Q: The target is a bacterial cytidine deaminase: MTEPTLDDYKTLLAAAEAVKERAYAPYSRFRVGAAVLAKSGVSYSGCNVENVSFGLTLCAERVALASAVAAGEREFLAVAIATDKDEPVSPCGACRQVLAEFGGDMVVVLPGKNGPTLRPLDSLLPSGFGPADLPPPGGAPPPKE

The starting design is a 72-residue minibinder: SITRLVQRKFPGYARIASSRVQRLLELADDPDLSNEENRNFIVHRLRKLKREASGEERALIQEAIKAVKAAQ

The predicted pose of the binder on its target:
């Protein structure tokens, strides 16, 4: 799979919506579901798993990505994000960077009024122009928090 | 439609445009994606593909970008 169709994006967003219902969010009461679409065409879902120590909370996007990597996936086309809000909610800065490790070409798929809202992941990265703005080549260490 | 406009300017469209470019123009013509934010996404992706392309495909992508922006 090289370029997803609209139906692929809609299916991915529906998967994110479904897994959102399983979120563990007793502290924020804010549920998030995510689904990543691998180049293989297989999708992997995750939801937020909160911790009383907020620095240990796992975001939905990270859980979905980690599941895909554990299954052997290394190349991703899209990530869909669904929340309890009706309007689109972009990934947070830390999750943007974690996703960007696997390619800034990834499409962020969000809810919209008539259909999904699509955003390129690399347009959501907050850094100014510089040599490290793109995902590093394999083997690069993760950025500090 | 945007695809038809580009096909008129480039009669060899099916040969010239990569499958990635063709897919993006199909998204651009989809009424469920008919908003400014999705047009901006499509323009962004076309610009990236333009940097990788050469010859007739590069020219085709340039016209496609103009057409998508004009649909606003």
């Amino acid at each position: 799979m090289t370029e997803p169709t609209l139906d692929d994006y809609k299916t991915l967003l529906a998967a994110a919506e479904a897994v959102k219902e399983r979120a563990y969010a007793p502290y924020s009461r804010f549920r998030v579901g995510a689904a990543v679409l691998a180049k293989s065409g297989v999708s992997y879902s995750g939801c937020n798993v909160e911790n009383v120590s907020f620095g240990l909370t796992l975001c939905a996007e990270r859980v979905a990505l980690a599941s895909a990597v554990a299954a052997g996936e290394r190349e991703f086309l899209a990530v869909a994000i669904a929340t309890d809000k009706d309007e689109p909610v972009s990934p947070c800065g830390a999750c943007r960077q974690v996703l960007a490790e696997f390619g800034g070409d990834m499409v962020v798929v969000l809810p919209g009024k008539n259909g999904p809202t699509l955003r390129p992941l690399d347009s959501l990265l907050p850094s100014g122009f510089g040599p490290a703005d793109l995902p590093p080549p394999g083997g690069a260490p993760p950025p500090k928090e | 439609s945007i695809t038809r406009l580009v096909q008129r300017k480039f009669p060899g469209y099916a040969r010239i445009a990569s499958s990635r470019v063709q897919r993006l123009l199909e998204l651009a013509d989809d009424p469920d994606l008919s908003n400014e934010e999705n047009r901006n996404f499509i323009v962004h992706r076309l610009r990236k593909l333009k940097r990788e392309a050469s010859g007739e495909e590069r020219a085709l992508i340039q016209e496609a970008i103009k057409a998508v922006k004009a649909a606003q």

Where do they meet?

A: The binder's second helix and following loop lie against target Glu3, Thr5, Leu6 and Lys10. Its third helix covers target Val107 and the stretch from Pro116 to Pro120, mostly strand, with Asp105 and Asp122 alongside. All structures and outcomes here come from computation, not laboratory measurement.

Q: How does the candidate E37D/H44Y/R45M fare?

A: It is predicted to improve binding and becomes the parent sequence, on which further replacements are made. Binder Asp37 preserves the salt bridge to target Arg119. Tyr44 keeps histidine's hydrogen bond to target Asp122, while its larger ring packs against Pro120, Asp122 and Ser123. Met45 trades a hydrogen bond to the target's Asp105 backbone for contact with Pro120. Better coverage of that proline may help, but no replacement is tested alone.

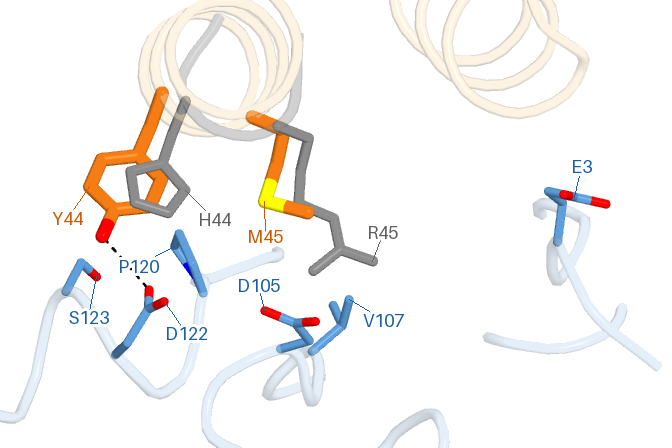
H44Y/R45M near target Asp105, Pro120, Asp122 and Ser123, with old side chains gray, new ones orange and target residues blue. Throughout, dashed lines are the polar contacts of just the one model drawn; the text goes by what most predictions agree on, which may be fewer bonds.

Q: What about R20K/E57I?

A: Computed binding goes up, and both replacements are carried forward. Binder Lys20 rests against target Glu3 as arginine did, and binder Arg23 gains a hydrogen bond to the target's Pro4 backbone. Position 57, in the fourth helix, has no lasting target contact either way.

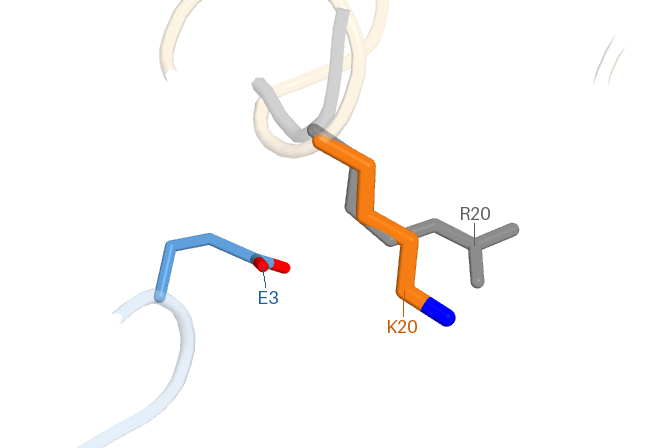
R20K beside target Glu3.

Q: And K20R on its own?

A: Computed binding drops sharply, so lysine stays. Arginine adds a salt bridge to target Glu3, so the contacts do not explain the loss. The reversal does suggest that Lys20 contributes to the preceding gain.

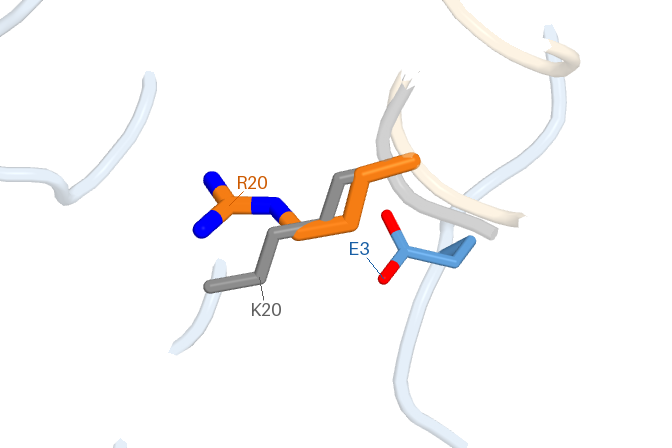
K20R beside target Glu3.

Q: What does L33R do?

A: It is predicted to impair binding severely. In the parent sequence, this loop leucine nestles against target Leu6 and Pro116; with arginine, the binder cannot be placed reliably. A charged group probably suits that nonpolar patch poorly.

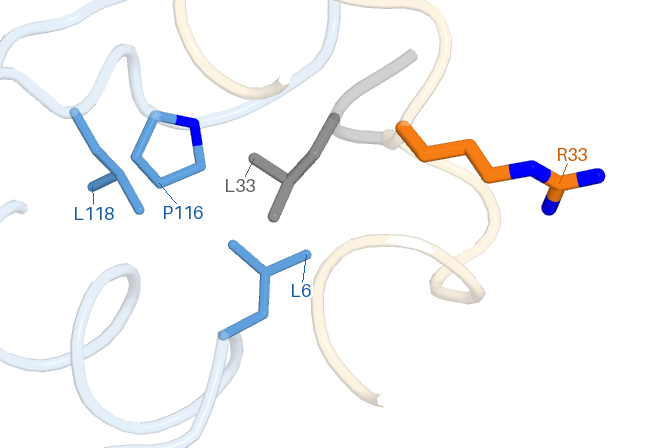
L33R near target Leu6, Pro116 and Leu118.

Q: How about R8K/K20R/L24M?

A: Computed binding goes down. Binder positions 8 and 24 make no consistent target contact before or after, while Arg20 again forms a salt bridge with target Glu3. Arginine is a plausible cause, given its result alone, though the loss here is smaller.

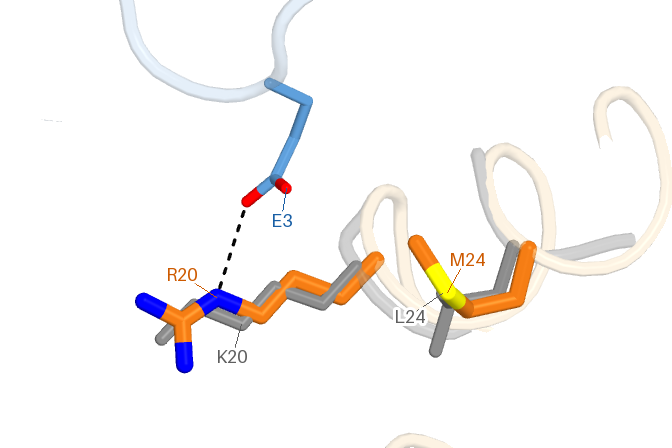
K20R/L24M with target Glu3.

Q: What happens with D30F/F41L?

A: Predicted binding falls steeply, and no dependable arrangement emerges. In the parent sequence, Asp30 touches target Leu6, and Phe41 spans target Val107, Leu118, Arg119 and Pro120. Either added bulk at position 30 or loss of the broad ring at 41 could be responsible.

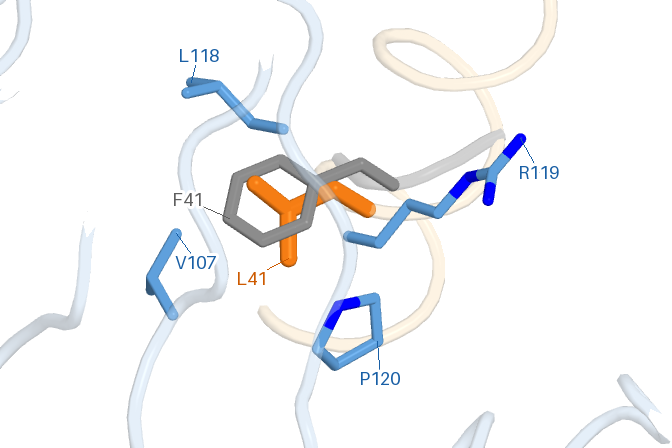
F41L against target Val107, Leu118, Arg119 and Pro120.

Q: And K20H/R23A/F41L?

A: This candidate is predicted to impair binding greatly, leaving its placement uncertain. Besides losing the Phe41 ring and changing the residue beside target Glu3, it removes binder Arg23, which hydrogen-bonds to the target backbone at Glu3 and Pro4. Alanine's side chain cannot make those bonds, but the three effects cannot be separated.

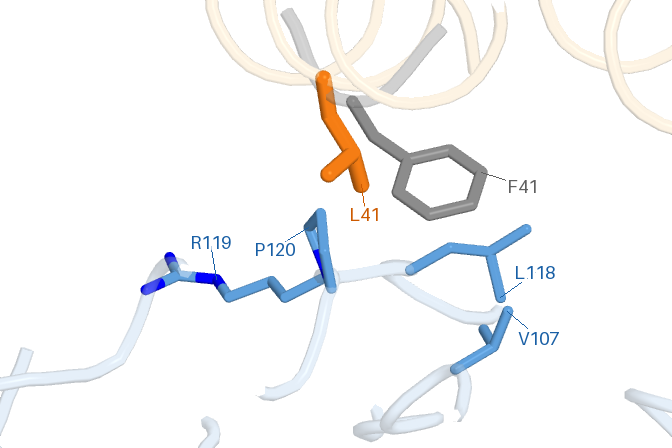
F41L facing target Val107 and Leu118 through Pro120.

Q: What comes of D32N/K48N?

A: Computed binding goes far down, with no trustworthy model of the complex. In the parent sequence, Asp32 forms a salt bridge with target Lys10, and Lys48 with target Asp105 and Asp122. Neutral asparagines give up these charge pairs, which may account for the loss.

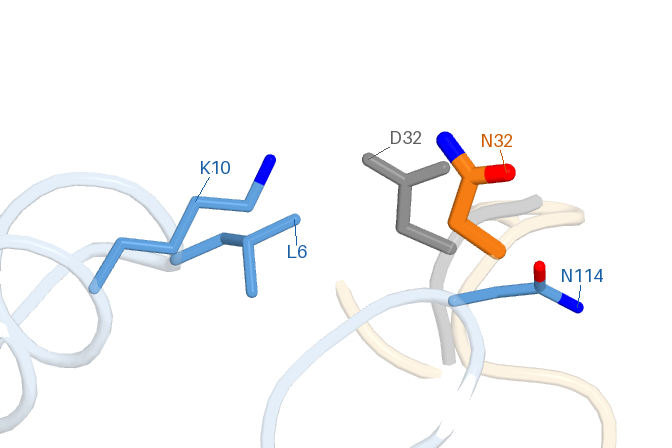
D32N near target Leu6, Lys10 and Asn114.

Q: How does R39K/F41L/M45R do?

A: It is predicted to impair binding markedly, and its position on the target is unresolved. Binder Arg39 has no stable target contact to lose, but Phe41 and Met45 both cover target Pro120. Changing them together plausibly disrupts that nonpolar cluster.

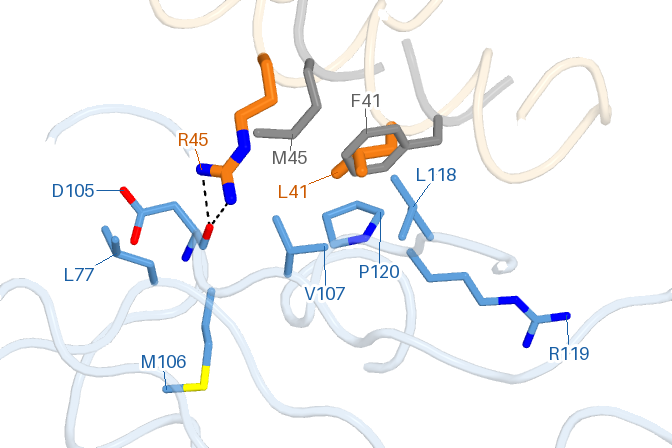
F41L/M45R near target Asp105, Val107, Leu118 and Pro120.

Q: What about L33I?

A: Computed binding declines. Isoleucine still meets target Leu6 but touches Gly115 instead of Pro116, and binder Asp32 loses its salt bridge to target Lys10. Branching nearer the backbone may shift the loop, so shape seems to matter as well as hydrophobicity.

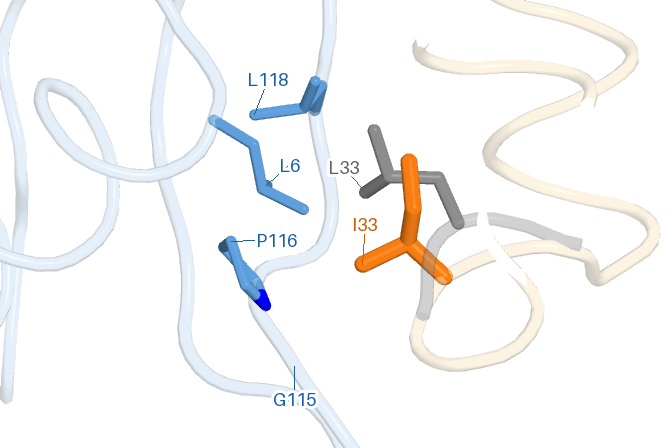
L33I among target Leu6, Gly115, Pro116 and Leu118.

Q: And P31V?

A: It is predicted to improve binding greatly, giving a new parent sequence. The loop proline has no persistent target contact, and valine only grazes target Leu6 and Leu118. Elsewhere, binder Leu27 gains contact with target Tyr9, binder Asp32 meets target Asn114, and binder Asn35 hydrogen-bonds to target Thr117. Meanwhile, binder Lys20 loses its packing against target Glu3, and binder Arg23 its bonds to the target backbone. Removing the rigid proline may let the loop and neighboring helix settle differently.

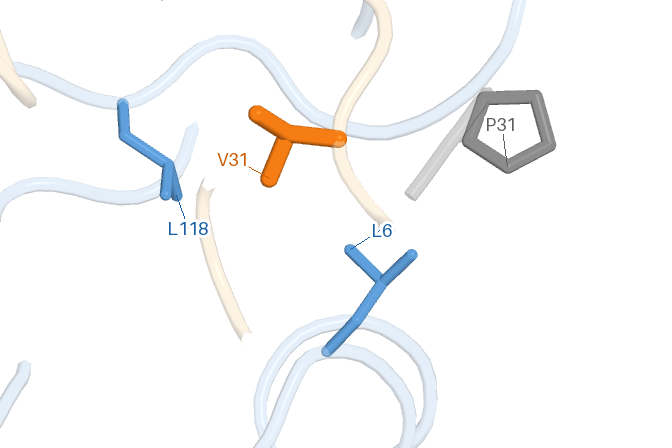
P31V near target Leu6 and Leu118, with the old binder laid onto the new pose.

Q: What does D32K/F41V do?

A: Computed binding goes down a long way. Binder Lys32 still touches target Asn114 despite the reversed charge. The smaller Val41 no longer reaches target Val107; binder Met45 picks up that contact, and binder Arg23 hydrogen-bonds to target Thr2, apparently without compensating. Either replacement could drive the loss.

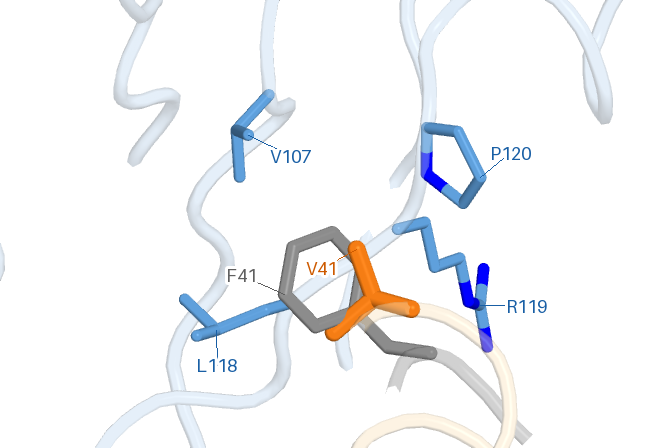
F41V with target Val107, Leu118, Arg119 and Pro120.

Q: How about K20E/F41L?

A: The pair is predicted to impair binding. Where lysine only brushes target Glu3, binder Glu20 brings a like charge close, probably causing repulsion. Leu41 reaches the same target residues as phenylalanine, though it may fill the space less well.

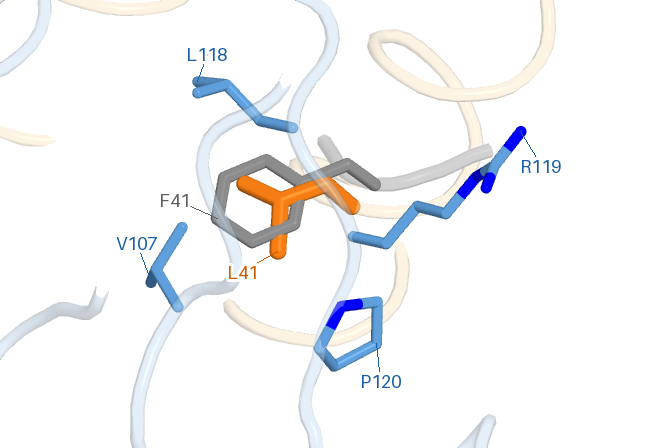
F41L beside target Val107 and Leu118 through Pro120.

Q: And S19R/K20R/A67Q?

A: Computed binding is essentially unchanged, and the parent sequence stays. Binder positions 19 and 67 form no regular target contacts, and arginine at 20, like lysine, now scarcely reaches target Glu3. That may be why it appears tolerated here, although its companions could mask a cost.

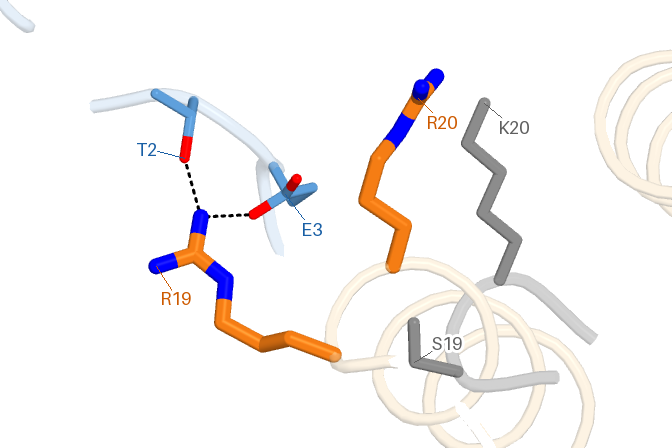
S19R/K20R near target Thr2 and Glu3.

Q: What happens with D32A/N38R?

A: Predicted binding drops heavily, with no reliable bound position. In the parent sequence, Asn38 hydrogen-bonds to the target backbone at Pro116 and Leu118, a geometry that long arginine is unlikely to reproduce. Alanine also trims the side chain touching target Asn114, so both may contribute.

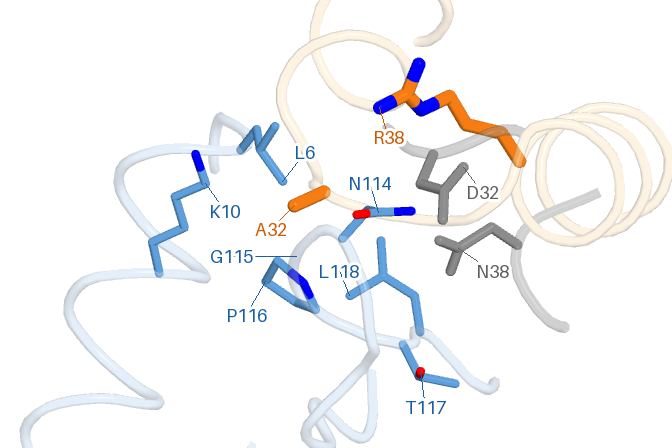
D32A/N38R near target Asn114, Pro116 and Leu118, with the candidate laid onto the parent sequence's pose.

Q: What about D32Y?

A: It is predicted to impair binding strongly, and the complex cannot be modelled with confidence. Binder Asp32 sits against target Asn114, where a bulky aromatic ring may not fit; losing the charge could also matter.

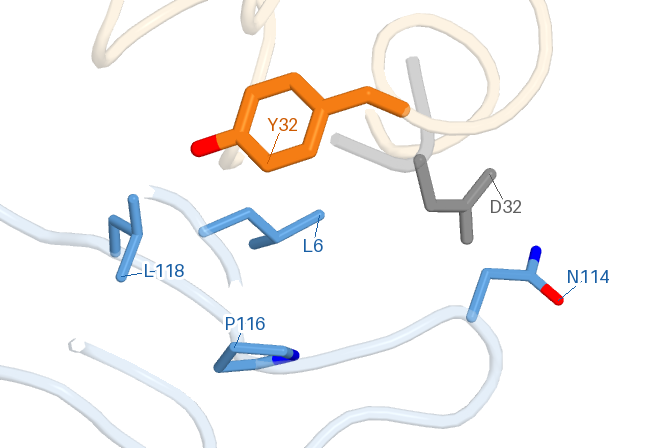
D32Y near target Leu6, Asn114, Pro116 and Leu118.

Q: Which design comes out best overall?

A: The one carrying R20K/P31V/E37D/H44Y/R45M/E57I, whose computed binding is far above the starting design's and whose interface is confidently predicted.

Its sequence is: SITRLVQRKFPGYARIASSKVQRLLELADDVDLSNEDNRNFIVYMLRKLKREASGEIRALIQEAIKAVKAAQ

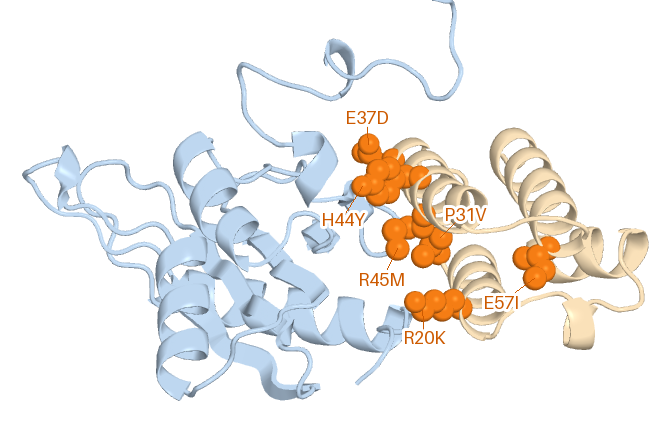
The final complex, with the target pale blue, the binder pale orange and side chains differing from the start as orange spheres.

Q: So what does this target want from a binder?

A: The predictions favor a third helix with an aromatic Phe41 over target Val107 and Leu118 through Pro120, a short amide at Asn38 for the target backbone, an acidic Asp37 for target Arg119, and Tyr44 covering target Pro120 while bonding to Asp122. These preferences rest on contacts and combined replacements.

Single replacements give firmer support in the binder's loop: valine over proline at 31, aspartate over tyrosine at 32, and leucine at 33. Nearby, binder Leu27 and Asp30 cover target Leu6, and the binder's polar Asn35 bonds to target Thr117.

The predictions disfavor arginine or isoleucine at binder position 33, combinations that shrink Phe41 or replace Asn38, and probably arginine or glutamate at 20 when it presses against target Glu3.